# Side-chain swaps in a minibinder against IraM

A tryptophan on a β-strand is the landmark of this site on IraM, an anti-adapter protein from Enterobacteriaceae. The surrounding surface includes a phenylalanine, a histidine and a helix that mixes hydroxyl groups with hydrophobic side chains.

Target sequence: MRWSITEMLVSPTTKTAFALARNTPELAVIFWYKGNYFLRPDNILHTYQEHYVVNGKACDFNIIHTLPFFPSIWQTLKKGCHCPGNEDISLRTCDHQKTCEFDLCPYGIKMIK

Starting minibinder, 83 residues: MKIIKSFFKLYKILKKEYGDEFKIINALAELYEIANGNEKDFKIILKSVLLDKKSIQYIQSNPISKKAKKEFKKLVKLLEEDN

Here is the predicted structure of the unmutated complex.
């Protein structure tokens, strides 16, 4: 199936991420996943039986589950992930080192320890 | 709430008997913490995940204890009856 990624969230305490994905204007889901590759807005994801292709390149990540999309669920996840990068796209430094399990910030924000 | 209590009873049974082998159940327990007390949204997620045909087949096909199977069937029934 072909999915257009429109939004992303990361969960630093679980080392997982969420992607809001649309197949058609009427069909949207939330991919809950983990790995070293992060789905970003405007990415095109093709899901096959045994692998994933993002923007024409094979990518290594693992979908934990596909969740139903409702705006309220997305906002609940956003608040519950407790990541400043989810809320502020202009953020340049981050001091969440003791609660963040990521080795490198998925948003490219400089981590302060 | 009966659904949340039943889910965590199942989670505790599976955790005690099999550790981390039931990855989707463990992931749902982590997701409850992310839901930050929004039990309505968590219930919707549980329905989507646990009433899925693949999830039911996976849990029921494993050689789990009678106690765990009974609790899983109870939880599925609660989710099916919830509006």
């Amino acid at each position: 199936m072909r999915w257009s990624i429109t939004e992303m969230l990361v969960s630093p305490t679980t080392k997982t991420a969420f992607a809001l994905a649309r197949n058609t204007p009427e069909l949207a889901v939330i991919f809950w996943y983990k790995g070293n590759y992060f789905l970003r807005p405007d990415n095109i994801l093709h899901t096959y039986q045994e692998h994933y292709v993002v923007n024409g390149k094979a990518c290594d990540f693992n979908i934990i589950h596909t969740l139903p999309f409702f705006p309220s669920i997305w906002q609940t996840l956003k608040k519950g992930c407790h990541c400043p990068g989810n809320e502020d796209i202009s953020l340049r430094t981050c001091d969440h080192q003791k609660t963040c399990e990521f080795d490198l910030c998925p948003y490219g924000i400089k981590m302060i320890k | 709430m009966k659904i949340i209590k039943s889910f965590f009873k199942l989670y505790k049974i599976l955790k005690k008997e099999y550790g981390d082998e039931f990855k989707i159940i463990n992931a749902l327990a982590e997701l409850y913490e992310i839901a930050n007390g929004n039990e309505k949204d968590f219930k919707i997620i549980l329905k989507s995940v646990l009433l899925d045909k693949k999830s039911i087949q996976y849990i029921q096909s494993n050689p789990i204890s009678k106690k765990a199977k009974k609790e899983f069937k109870k939880l599925v029934k609660l989710l099916e009856e919830d509006n």

All structures here, and all calls on whether a swap helps, hurts or preserves binding, are computed rather than measured.

At the start, binder helix 2 lays A27 and L31 against target W32, while helix 3 rests D41, I44 and I45 on target I73. Both helices reach target H65, through I24 and V49. Each variant is built on the running best and compared with it, and every swap is in the binder.

## E30K and L31F

Together, E30K and L31F are predicted to weaken binding. On helix 2, E30 originally touches target T14, and L31 sits against target F18 and W32. The variant has no reliable placement, and the charge reversal cannot be separated from the added aromatic bulk.

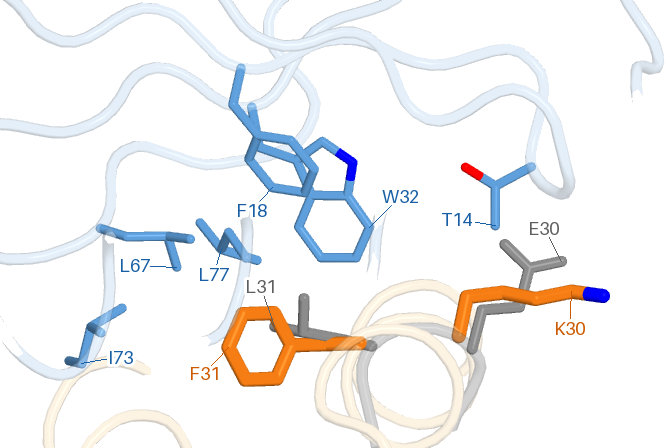
E30K and L31F near target T14, F18 and W32, with old side chains gray, new ones orange and target residues blue. These views use one predicted model apiece and draw its polar contacts as dashes; the text goes by what most predictions agree on, which may be fewer bonds.

## D41N

D41N leaves predicted binding about the same and is not kept. The helix 3 aspartate touches target I73 and hydrogen-bonds to T76. Neutral asparagine does both and also bonds to the side chain and backbone of target S72, yet the extra contacts bring no clear gain.

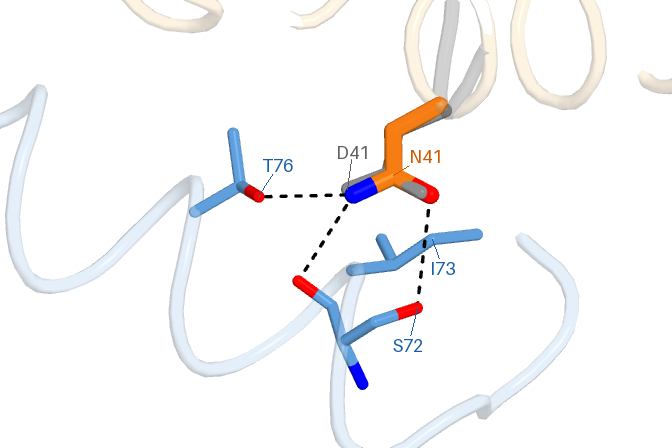
D41N beside target S72, I73 and T76.

## L31V

With L31V, the modelled interaction gets weaker. Leucine reaches target F18 and W32, whereas the valine variant cannot be positioned with confidence. The shorter, β-branched side chain probably fits this aromatic patch less well, and it is also less suited to a helix.

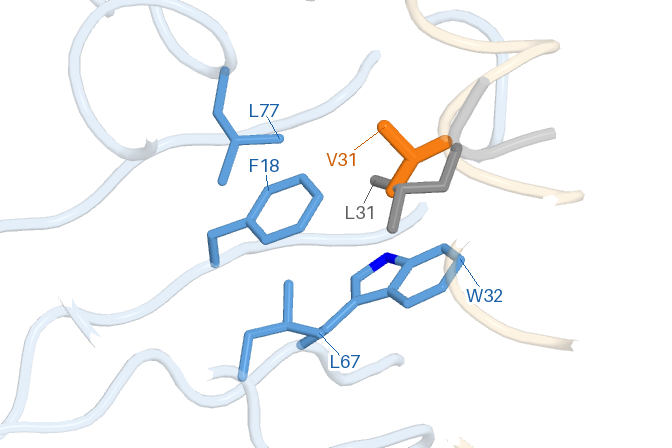
L31V facing target F18, W32, L67 and L77.

## A27V

A27V is predicted to destabilize the complex. The helix 2 alanine lies against target W32, and no dependable arrangement emerges with valine. There may be room for little more than a methyl group beside the indole ring.

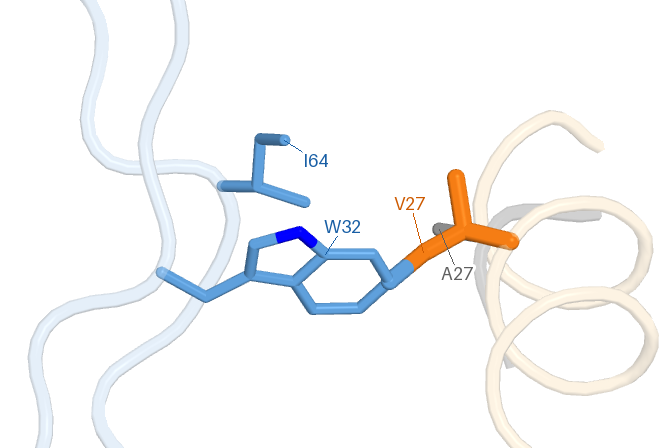
A27V next to target W32 and I64.

## V49T

The modelled interface improves with V49T, which becomes the running best. Threonine keeps valine's shape and its contact from helix 3 to target H65, while adding a hydrogen bond to that histidine, a plausible source of the gain. Elsewhere, binder L31 picks up target L67, and binder I34 loses target L77 and G80.

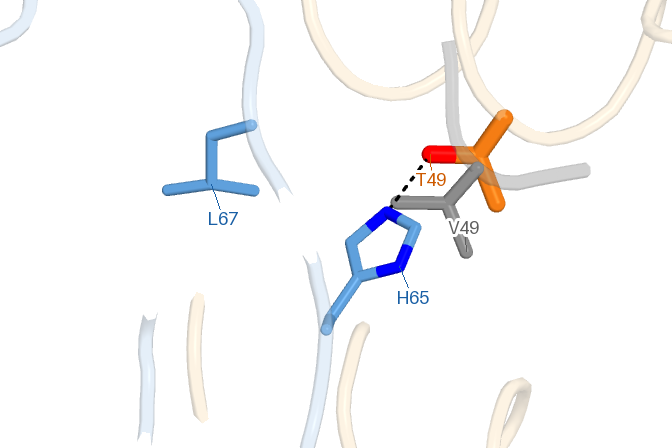
V49T beside target H65 and L67.

## D41N on the T49 background

This time D41N is expected to give a much weaker binder. In the running best, D41 hydrogen-bonds to both target S72 and T76 and touches I73; the asparagine variant has no trustworthy placement. The contacts do not explain why a previously neutral swap now costs so much.

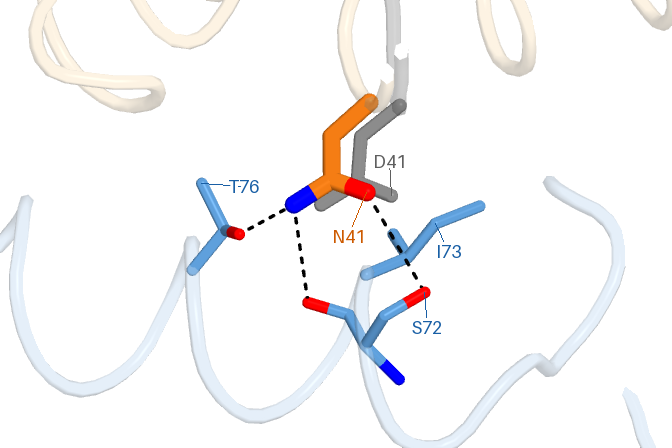
D41N with target S72, I73 and T76.

## N36L

N36L makes little difference to the modelled interaction and is set aside. The loop asparagine has no steady partner, while leucine reaches target K79 and G80. Binder N38, however, loses its packing and hydrogen bond with target T76, which may cancel the benefit.

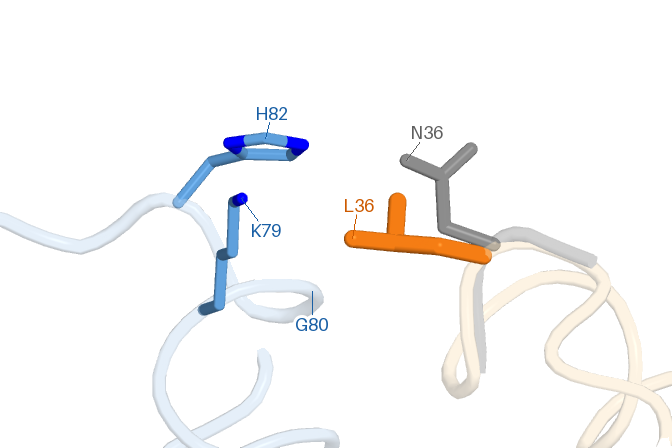
N36L near target K79, G80 and H82.

## D41I

The modelled interface deteriorates with D41I. Isoleucine touches target S72, I73 and T76, but its side chain cannot replace aspartate's hydrogen bonds to the hydroxyls. Binder N38 also loses its bond to T76, and binder I44 and I45 lose I73, suggesting a disturbance beyond the swapped position.

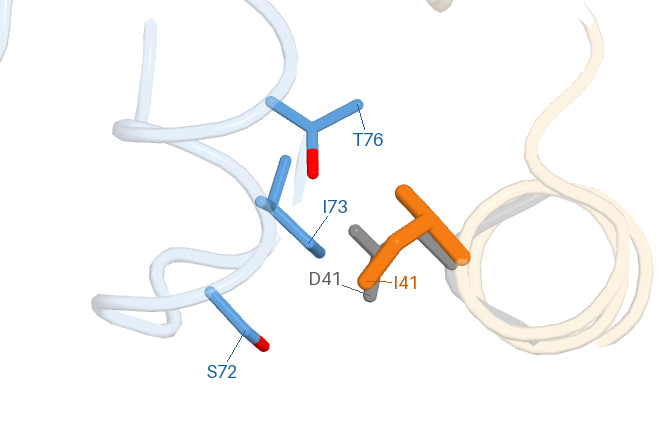
D41I against target S72, I73 and T76.

## I45R

I45R is predicted to destabilize the complex severely. The helix 3 isoleucine rests on target I73, and the arginine variant yields no convincing bound structure. A long, charged side chain is probably hard to accommodate in this hydrophobic spot.

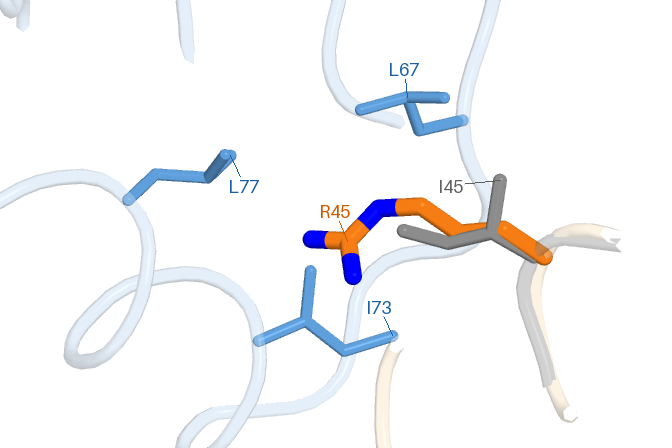
I45R, with the variant laid onto the earlier design's pose, near target L67, I73 and L77.

## T49I

T49I is predicted to weaken binding. Isoleucine still touches target H65 but gives up the hydrogen bond. Valine and isoleucine both trail threonine, supporting the idea that the hydroxyl matters more here than hydrophobic bulk.

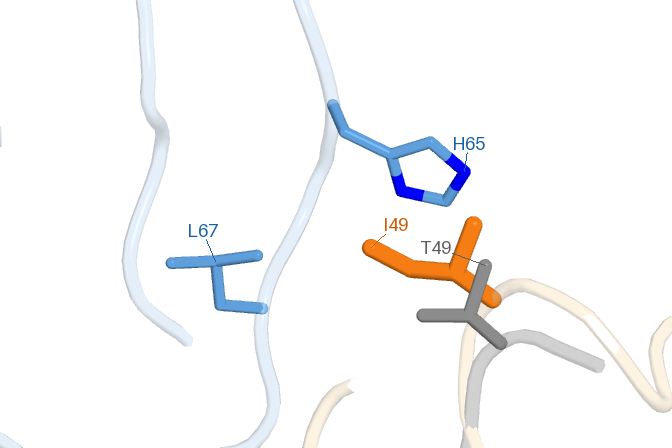
T49I beside target H65 and L67.

## D41A

The modelled interaction gets far weaker with D41A. Alanine removes the carboxylate that bonds to target S72 and T76, and offers less surface to I73. The variant's placement is uncertain, but taken with D41I, it suggests that this position needs a polar group.

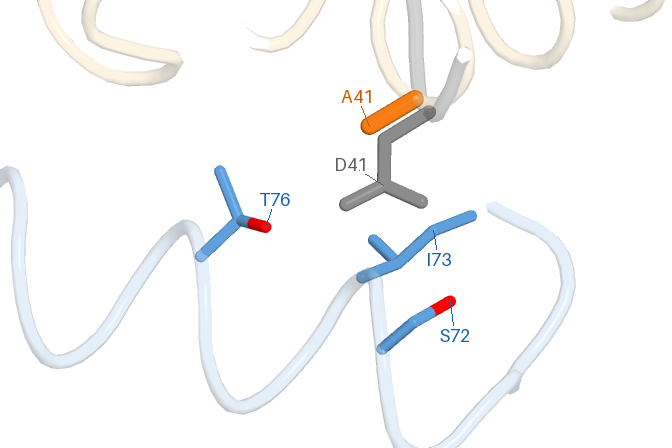
D41A near target S72, I73 and T76.

## E30F

The E30F variant is expected to be a much weaker binder. In the running best, E30 lies against target W32; with phenylalanine, no reliable complex emerges. An aromatic neighbour does not guarantee stacking, and a rigid ring may not fit where flexible glutamate does.

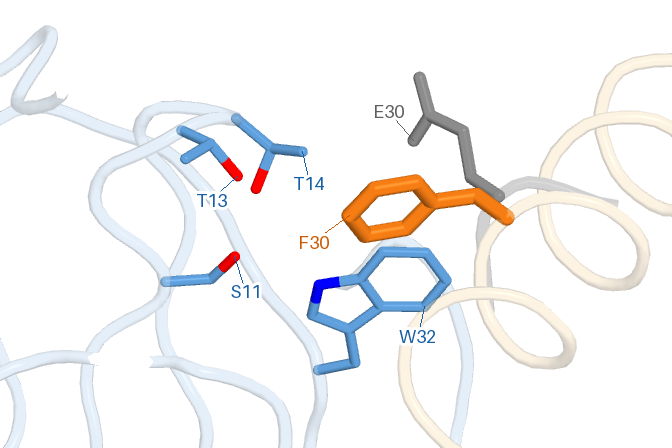
E30F among target S11, T13, T14 and W32.

## A35L and D41N

Combined, A35L and D41N are predicted to stabilize the complex, and both enter the running best. On helix 2, A35 only grazes target T76, whereas leucine settles against T76 and L77. N41 retains aspartate's bonds to target S72 and T76 and its contact with I73, adding packing on S72 and a bond to that serine's backbone. Binder N38 loses its bond to T76.

D41N alone fares very poorly on the same background, so L35 appears to make the difference, perhaps by steadying the binder against the target helix. A35L is not tested alone, leaving open whether N41 adds anything.

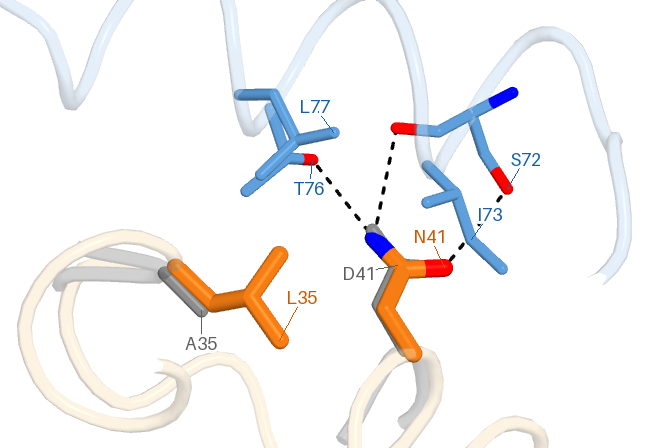
A35L and D41N along target S72, I73, T76 and L77.

## E30D

Predicted binding is essentially unchanged by E30D, so glutamate stays. E30 now contacts target T14 and W32, while the shorter aspartate merely brushes W32. That packing seems dispensable, which suggests that the trouble with phenylalanine lies in its bulk or the missing charge.

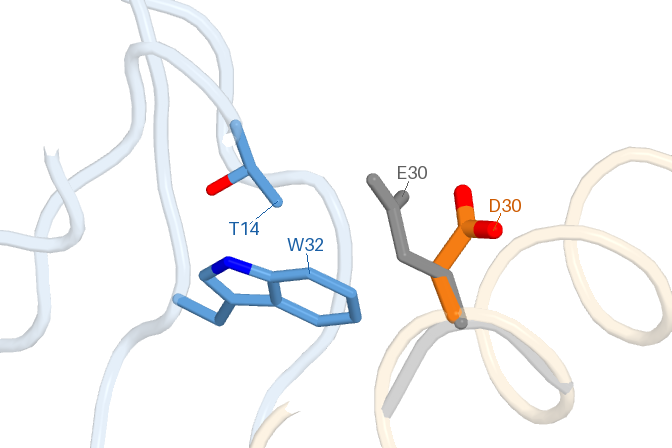
E30D near target T14 and W32.

## L28N

With L28N, the modelled interface deteriorates sharply. The helix 2 leucine hardly reaches target H65, and asparagine gains a hydrogen bond to it. But binder A27 trades target W32 for H65, binder E30 loses target T14, and binder I45 loses target L67. Leucine may support the arrangement of the binder's helices, a role the new bond cannot replace.

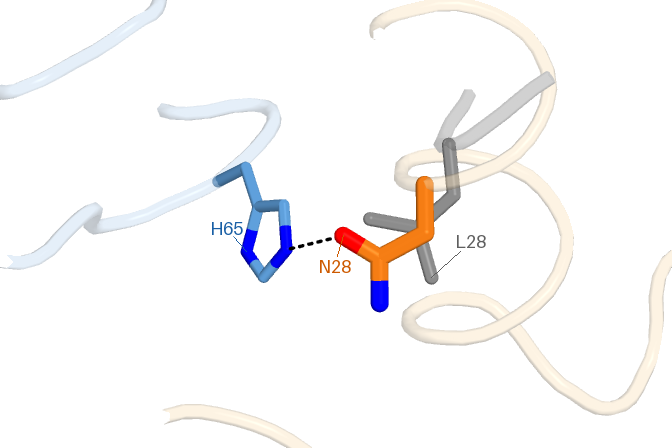
L28N beside target H65.

## E17D

The modelled interaction holds steady with E17D, which is not carried forward. Neither acid makes a lasting target contact from this helix 1 position, consistent with a conservative swap away from the interface.

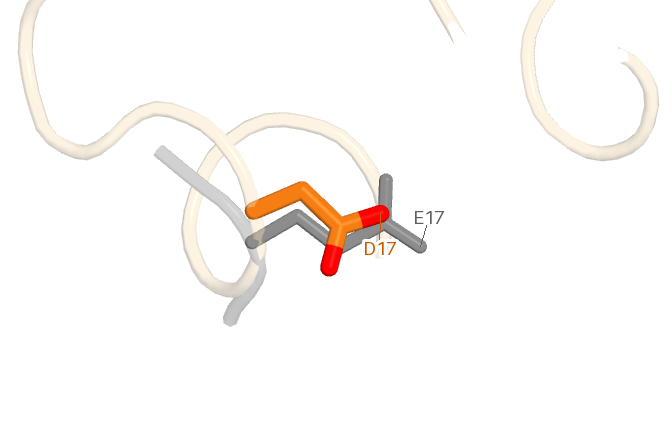
E17D, with no target residue close enough to be drawn.

## T49E

T49E is predicted to weaken binding greatly. Threonine both touches and hydrogen-bonds to target H65, while the glutamate variant cannot be placed reliably. Glutamate can pair with histidine in principle, but here it may be too long, or too costly to remove from water.

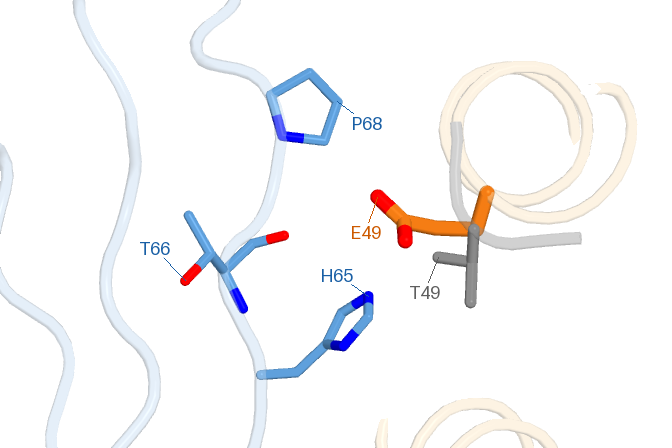
T49E near target H65, T66 and P68.

## I24Q

I24Q is expected to make a weaker binder. The helix 2 isoleucine leans on target H65. Glutamine keeps that contact and adds hydrogen bonds to H65 and the backbone of target I64, and binder L28 now meets H65 too. Meanwhile, binder T49 loses its bond to H65, binder E30 loses target W32, and binder N41 no longer packs against target S72. The new bonds apparently do not repay those losses.

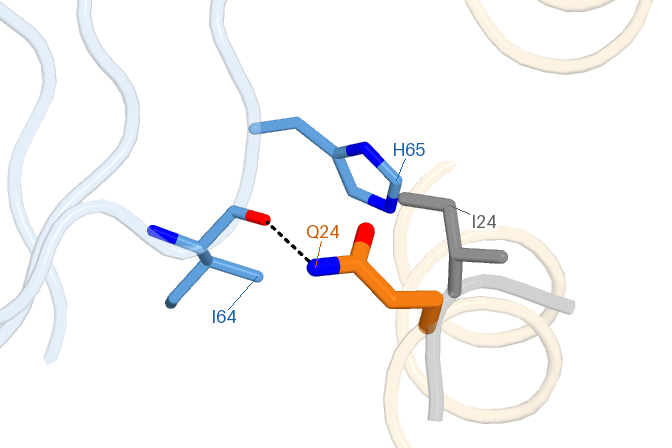
I24Q beside target I64 and H65.

## N36L on the L35 and N41 background

Here N36L is predicted to strengthen binding, and it is kept. As before, leucine gives an unengaged loop position contacts with target K79 and G80. Binder N38 has already lost its bond to target T76, so the same packing may now come without the earlier penalty.

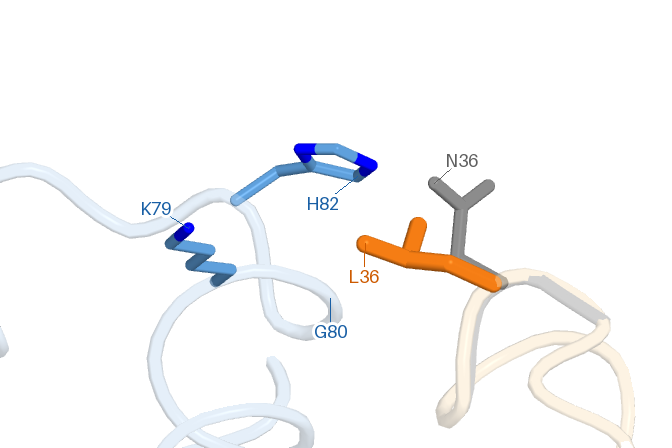
N36L with target K79, G80 and H82.

## The design with A35L, N36L, D41N and V49T

The best design overall carries these four swaps. Its interface is modelled with confidence, and it is expected to be a much stronger binder than the starting design.

Final sequence: MKIIKSFFKLYKILKKEYGDEFKIINALAELYEILLGNEKNFKIILKSTLLDKKSIQYIQSNPISKKAKKEFKKLVKLLEEDN

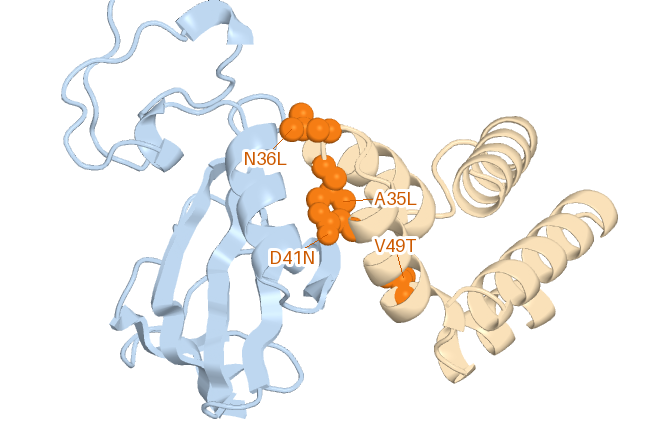
The whole final complex, with the target pale blue, the binder pale orange and side chains that differ from the start as orange spheres.

## What IraM wants from a binder

The predictions favor a closely fitted hydrophobic centre: small A27 against target W32, L31 and I34 across target F18 and W32, and I44 and I45 on target I73. Leucines at binder positions 35 and 36 extend that surface along the target helix from T76 to G80, although L36 helps only once L35 and N41 are present.

Polar groups are favored in specific places. Position 49 does best with threonine's compact hydroxyl beside target H65. Position 41 calls for a hydrogen-bonding partner for target S72 and T76, either aspartate or, in the company of L35, asparagine. Position 30 accepts either acid, while 24 and 28 do better with their hydrophobic residues than with the amides tried.

The predictions argue against valine at 27 or 31, phenylalanine at 30, nonpolar residues at 41, arginine at 45 and glutamate at 49. They also disfavor new hydrogen bonds to target H65 that come at the expense of existing contacts.